User: My target is the SRPBCC domain-containing protein from Luteolibacter luteus: MASGDSPLVVVTHIYPFQRETVFNAWLDPGKVGKWMFGPPLREETIVRMGLEARVGGHFSFVVNREGKDFDHVGEYLEIESPQLLAFTWGIKGMSEDPESRVRVEIVPTTGGCELSLQHQIPAEWAEFVNRTKEGWTKMLASLEKTLAREGKA

My starting design is a 90-residue minibinder: GAAERAEELRELRRVQRKLHMMVSVRPSPEDEPVRADALALLRREHDYLRERGLGLEELTDAELEANFDRILFANLEIVERRIAELEAAQ

This is the structural model for those sequences.
């Protein structure tokens, strides 16, 4: 369990794909729109998926849910293909906080790779730790399904 | 007065942030503890707004669970409207 003043969400997922395939799906806005958002994860539609894949670059992933837009924003802090991606994560005008940081590490395994995700949660949002962990767990499973569909096409 | 409106605005902004976060993190129908946590969070903010007379009626837990998204977005709209009223009055 993360500390009471600044909890840490930790999620892992093992993929039957090369690290490069998994890593690149985080920096391809077309894939992000398929694996991170939309049905079956949530009843929402994609409005815009944009990113600048460089350290100091920003992203904006906008979805509409129940007639209201939610703009997921952040800044890339580290980009070291294919093993490390770090960025801030929040909702524009709602939950932006530079202490909300996600670090993704990808290491090779015999059958593919293992992704480890750590999300440092600001203390104000500690009560959302379990929901945040569940959300990343489902999105990382969705990434595997998305990549598997592309491989079978 | 002005001091009371400023205090109300600060509290409503706090509620708004919580409701926005609830929209951001997706409930899981398969994970009972996570769903129970989501209901408790929404219940807390719903009751807070009702106690301040902001137009929401008392709801049973069954009603809240059956109408979770609708109530979440209704609370958000009420809070946003009240914030706008307080800002316009200043």
């Amino acid at each position: 369990m993360a500390s009471g003043d600044s909890p840490l969400v930790v999620v892992t997922h093992i993929y039957p794909f090369q690290r490069e395939t998994v890593f690149n799906a985080w920096l391809d806005p077309g894939k992000v729109g398929k694996w991170m958002f939309g049905p079956p994860l949530r009843e929402e539609t994609i409005v815009r998926m944009g990113l600048e894949a460089r350290v100091g670059g920003h992203f904006s992933f906008v979805v509409n849910r129940e007639g209201k837009d939610f703009d997921h924003v952040g800044e890339y802090l580290e980009i070291e293909s294919p093993q490390l991606l770090a960025f801030t994560w929040g909702i524009k005008g709602m939950s932006e906080d530079p202490e909300s940081r996600v670090r993704v590490e990808i290491v090779p395994t015999t059958g593919g790779c293992e992704l480890s995700l750590q999300h440092q949660i600001p203390a104000e949002w500690a009560e959302f730790v379990n929901r945040t962990k569940e959300g990343w767990t489902k999105m990382l499973a969705s990434l595997e399904k998305t990549l598997a569909r592309e491989g079978k096409a | 007065g002005a001091a009371e409106r400023a205090e109300e605005l600060r509290e409503l902004r706090r509620v708004q942030r919580k409701l926005h976060m609830m929209v951001s993190v997706r409930p899981s129908p398969e994970d009972e503890p996570v769903r129970a946590d989501a209901l408790a969070l929404l219940r807390r903010e719903h009751d807070y707004l009702r106690e301040r007379g902001l137009g929401l009626e008392e709801l049973t837990d069954a009603e809240l669970e059956a109408n979770f998204d609708r109530i979440l977005f209704a609370n958000l709209e009420i809070v946003e409207r009240r914030i706008a009223e307080l800002e316009a009055a200043q």

How does it sit?

Reply: All structures and binding effects here are computed, not measured. The binder's first helix lies against target F70, M94, W125 and F128, with R17 and K18 pairing with target E124 and E127. A loop and the second helix run along target E127 to K138, while the third helix meets target R65 to F70. This design is our first template.

User: Does R17Y+D31Y+L76D make a better or worse binder?

Reply: Far worse, by prediction, with no reliable binding pose. The candidate removes R17's salt bridge to target E124 and puts a charge where L76 touched target K68. Either could hurt, but the three substitutions' effects can't be separated.

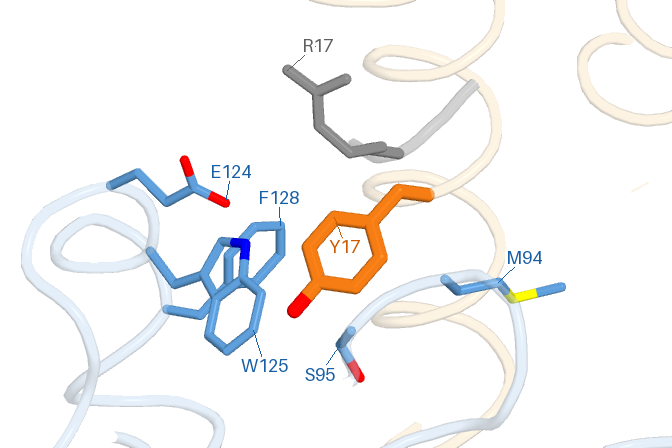
R17Y near target E124 and W125, with the old side chain gray, the new one orange and target residues blue. The close-ups each come from a single predicted structure, whose polar contacts are dashed; the text counts only contacts that most of the models share.

User: What does L41I do to predicted affinity?

Reply: It raises predicted affinity and becomes the template. This second-helix position still touches target E127 and F128, while binder Q16 and R17 gain target M94, and H20 gains target F70. Isoleucine's branching may seat the neighboring helix better.

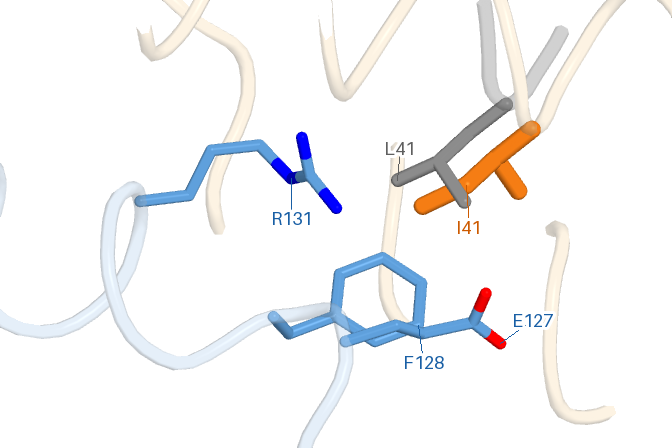
L41I beside target E127, F128 and R131.

User: Is R44N worth synthesizing, going by predicted binding?

Reply: No, it is predicted to bind worse. Asparagine is short and neutral, and the second helix's salt bridge to target E127 disappears. Binder K18 also loses its hydrogen bond to the backbone of target E124.

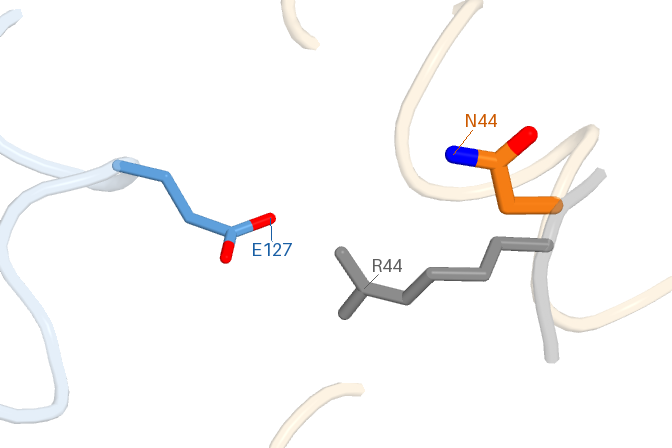
R44N near target E127.

User: Is H20Y better or worse?

Reply: Better in the model, so it joins the template. Both residues contact target F70 and M94 from the first helix, but tyrosine's larger ring plausibly covers that hydrophobic patch more fully.

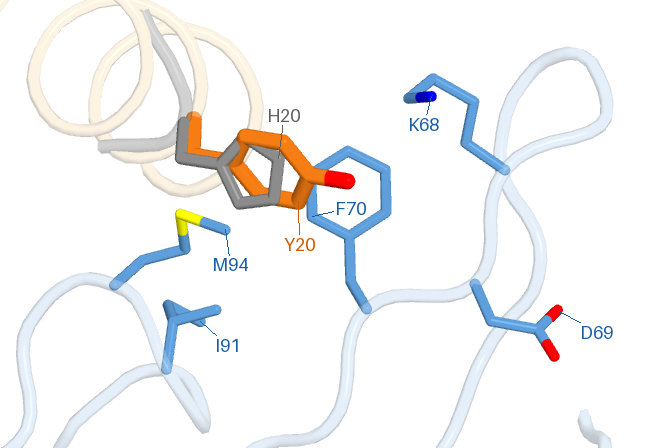
H20Y among target F70, I91 and M94.

User: How is K18A+S24T+D37E expected to affect affinity?

Reply: Predicted affinity falls. T24 keeps target I91 and E37 hydrogen-bonds to target N130, but A18 gives up lysine's bonds to target E124 and E127. That loss is a plausible cause, though not isolated.

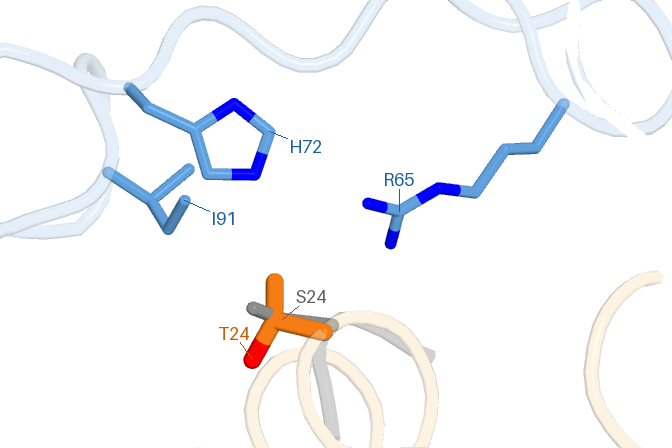
S24T near target R65, H72 and I91.

User: Should I make K18S+M21F+S24V?

Reply: No, weaker binding is expected. F21 keeps target W125 and F128, and V24 adds target F70, but S18 merely grazes the target. Shortening K18 again accompanies a decline, although the other substitutions may contribute.

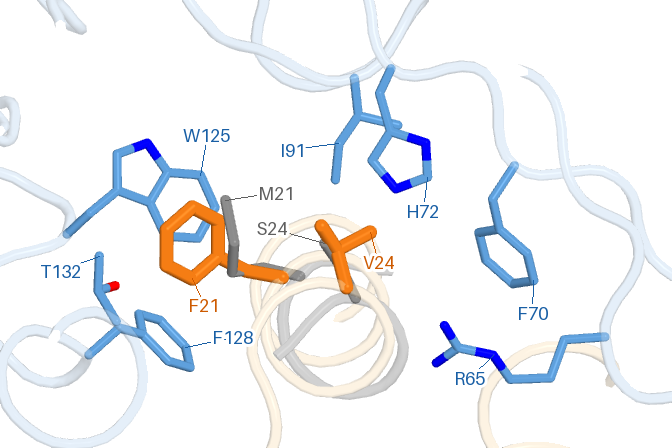
S24V and M21F with target F70, I91, W125 and F128.

User: Does M22L+A38G+L72V improve or worsen the binder?

Reply: It is predicted to improve it, and all three enter the template. L22 keeps target F128 and adds a backbone hydrogen bond to target R131, while the binder's loop gains contacts with target G135 and K138. G38 only brushes target R131, perhaps making room for it, and position 72 stays off the interface. No single substitution can take the credit.

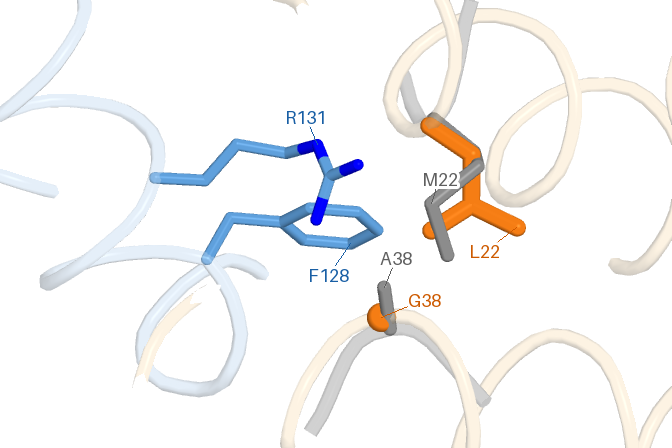
M22L and A38G beside target F128 and R131.

User: What happens to computed affinity with F73V?

Reply: It drops in the prediction. The third-helix phenylalanine spans target R65, E66, K68 and F70, whereas the smaller valine reaches only E66 and K68 here.

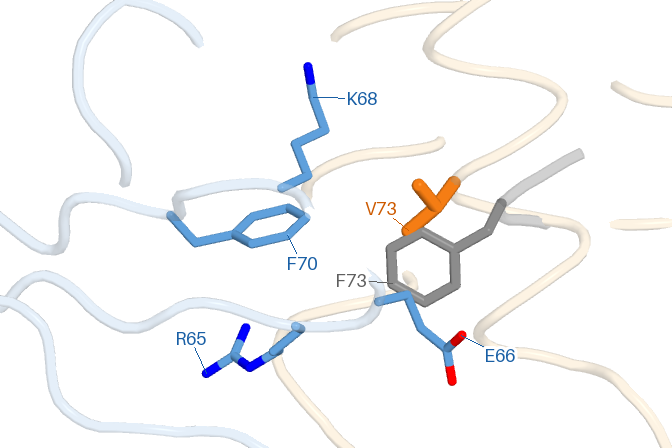
F73V facing target R65, E66, K68 and F70.

User: Is Y20W worth making?

Reply: No, it is expected to bind less tightly. Tryptophan keeps target F70 and M94 and adds K68, but binder F73 loses target R65 and V25 loses target G135. The bulkier ring may shift its neighbors.

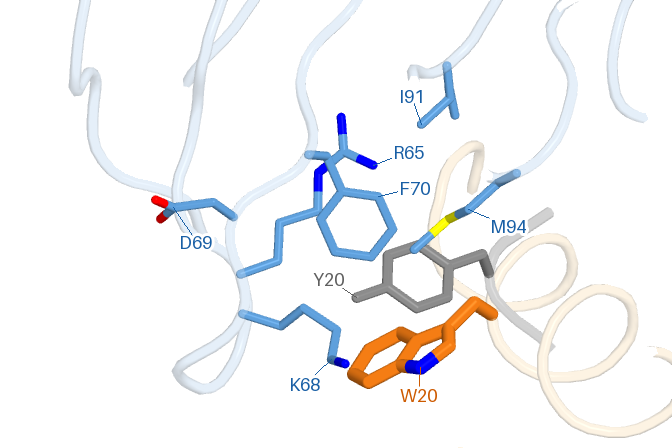
Y20W among target K68, F70 and M94.

User: Better or worse with P27G?

Reply: Neither; predicted binding is comparable, and the template stays. The loop proline only skims target R131 and K138, and glycine makes no lasting contact. Neighboring backbone hydrogen bonds to those residues vanish at no evident cost.

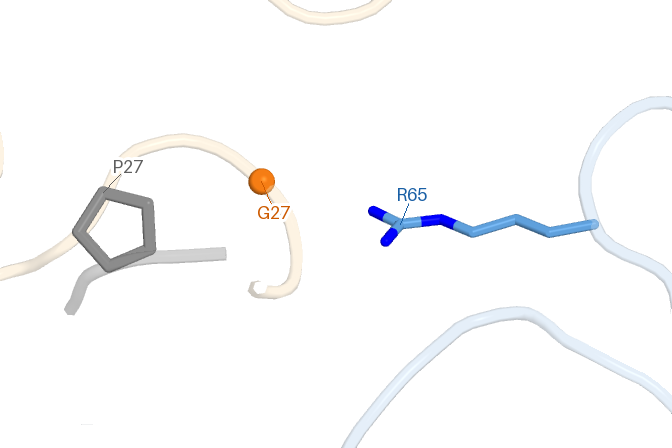
P27G with target R65, the old binder overlaid on the new pose.

User: What does Q16R+P27M+D31F do to modelled affinity?

Reply: It lowers computed affinity. R16 keeps target M94, M27 reaches target L41, R42, G135 and K138, and F31 moves from target E134 to P40. The loop loses backbone hydrogen bonds, but it does with P27G too, so the contacts don't clearly explain the decline.

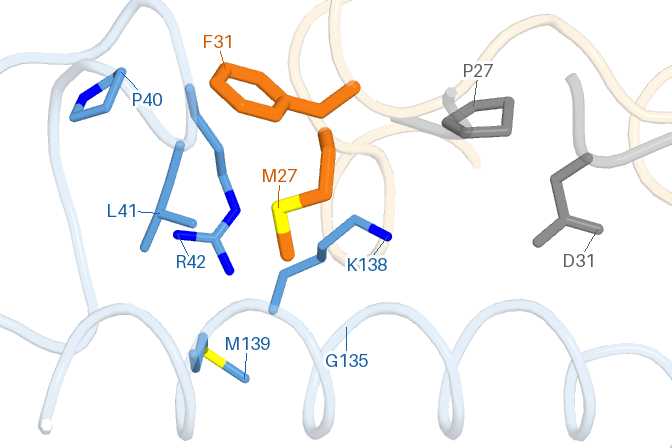
P27M and D31F near target P40, L41, R42 and K138, the old binder overlaid on the new pose.

User: Would K18R+F73L+L76A be worth synthesizing?

Reply: No, it is expected to bind far worse. R18 preserves the bonds to target E124 and E127 but loses W125. L73 loses target R65 and K68, and A76 also lets go of K68. Thinning the third helix's contact at two positions may be responsible, though K18R can't be cleared.

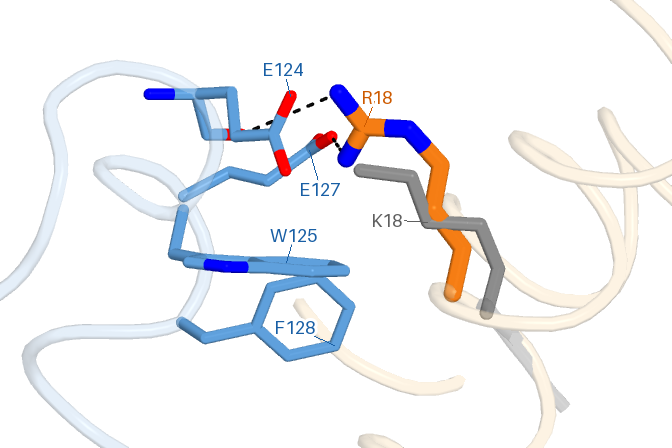
K18R with target E124, W125, E127 and F128.

User: Is R26M an improvement or a setback?

Reply: Neither, as modelled. The loop's backbone hydrogen bond switches from target K138 to R131, and methionine rests against target E134 and K138. The arginine's charge seems dispensable.

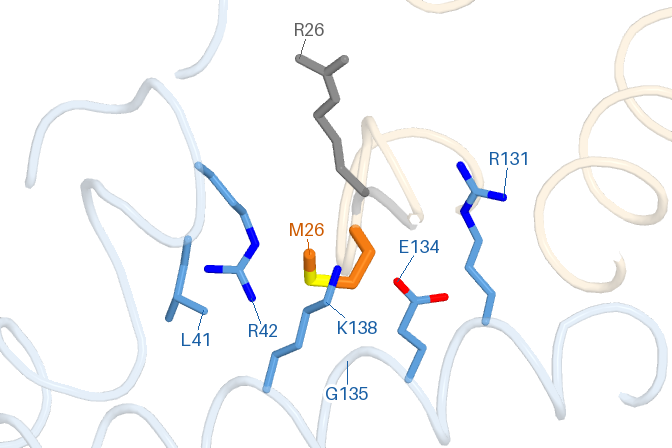
R26M near target R131, E134 and K138.

User: Is S28G expected to change affinity?

Reply: Predicted affinity stays about level. This loop serine only grazes target E134 and K138, and glycine still grazes K138, so little is at stake.

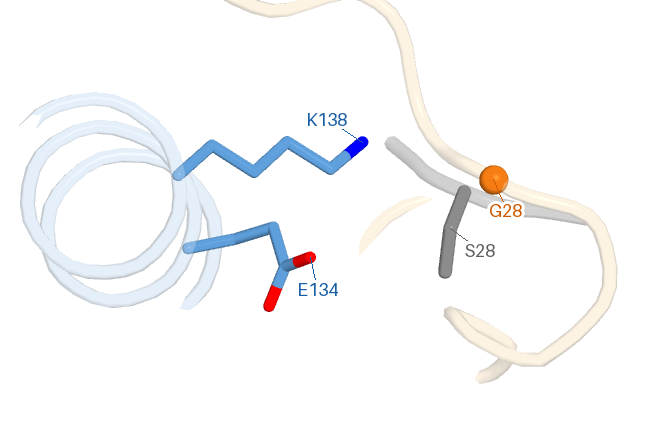
S28G near target E134 and K138.

User: Is S28G+F73V+E80D worth making if my goal is higher predicted affinity?

Reply: Probably not; predicted binding looks unchanged. G28 stays peripheral, and the shorter D80 loses the salt bridge to target K68. Unlike in F73V alone, valine keeps target F70, while binder R13 and Q16 gain target S95. Those contacts may compensate, so the cost of F73V appears to depend on context.

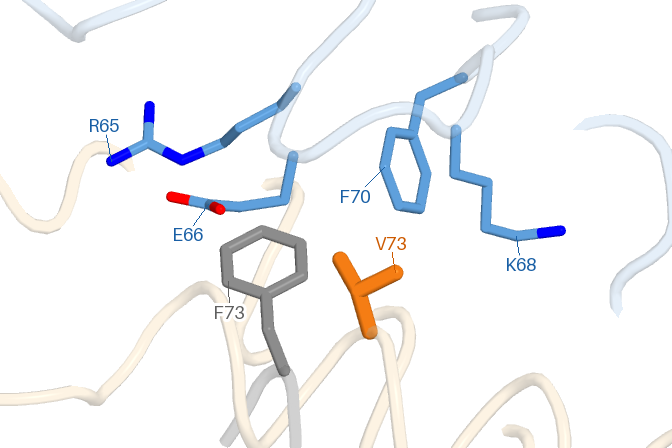
F73V with target R65, E66, K68 and F70.

User: Does P33M+V34T+R44H give a better or worse binder?

Reply: A worse one, by prediction. Position 33 remains marginal, and T34 keeps target R131 while trading N130 for a hydrogen bond to E134. H44 loses the salt bridge to target E127, echoing R44N and making it the likeliest cause.

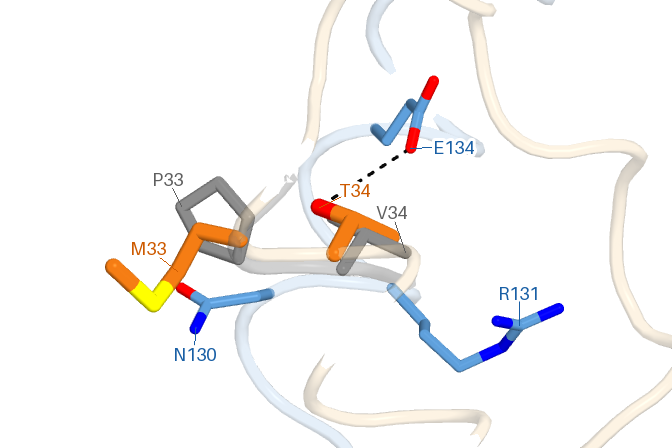
V34T and P33M near target N130, R131 and E134.

User: What does D31R do to predicted affinity?

Reply: It leaves computed affinity about the same. The loop aspartate sits near the similarly negative target E134, so reversing its charge might seem helpful, but arginine finds no stable partner.

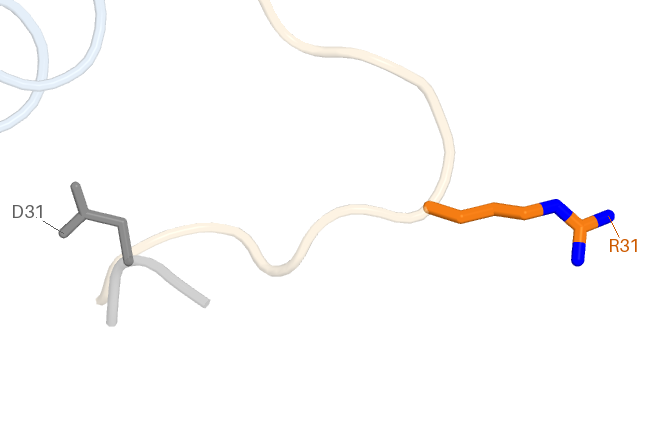
D31R, the old binder overlaid on the new pose, with no target residue close enough to draw.

User: Which design is best overall?

Reply: The template carrying H20Y+M22L+A38G+L41I+L72V, predicted to bind far better than the start, with a confidently modelled interface: GAAERAEELRELRRVQRKLYMLVSVRPSPEDEPVRADGLAILRREHDYLRERGLGLEELTDAELEANFDRIVFANLEIVERRIAELEAAQ

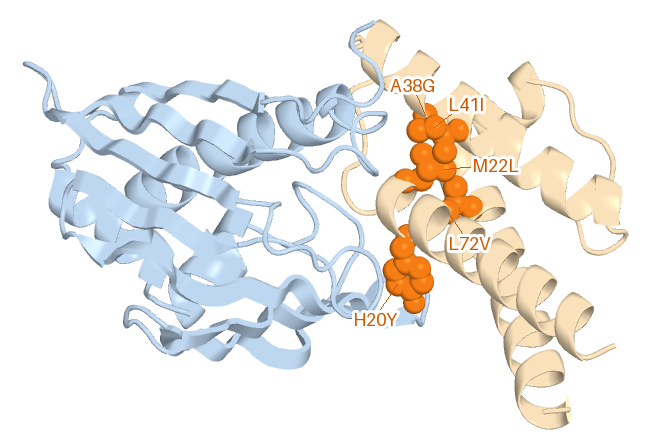
The final complex, target pale blue and binder pale orange, with side chains that differ from the start as orange spheres.

User: What does this target want from a binder?

Reply: The predictions favor hydrophobic coverage bordered by complementary charges. Binder position 20 does best with tyrosine against target F70 and M94. Binder M21, L22 and I41 cover target F128, with M21 also touching W125. Long, positive side chains at binder positions 17, 18 and 44 pair with target E124 and E127, and the evidence is clearest for R44. On the third helix, F73 spans target R65, E66, K68 and F70, with L76 supporting it at K68.

Avoid tryptophan at binder position 20, short neutral residues at 18 or 44, and shrinking 73 and 76 together. Loop positions 26, 27, 28 and 31 each tolerate a single substitution, but none of those tried improves predicted binding.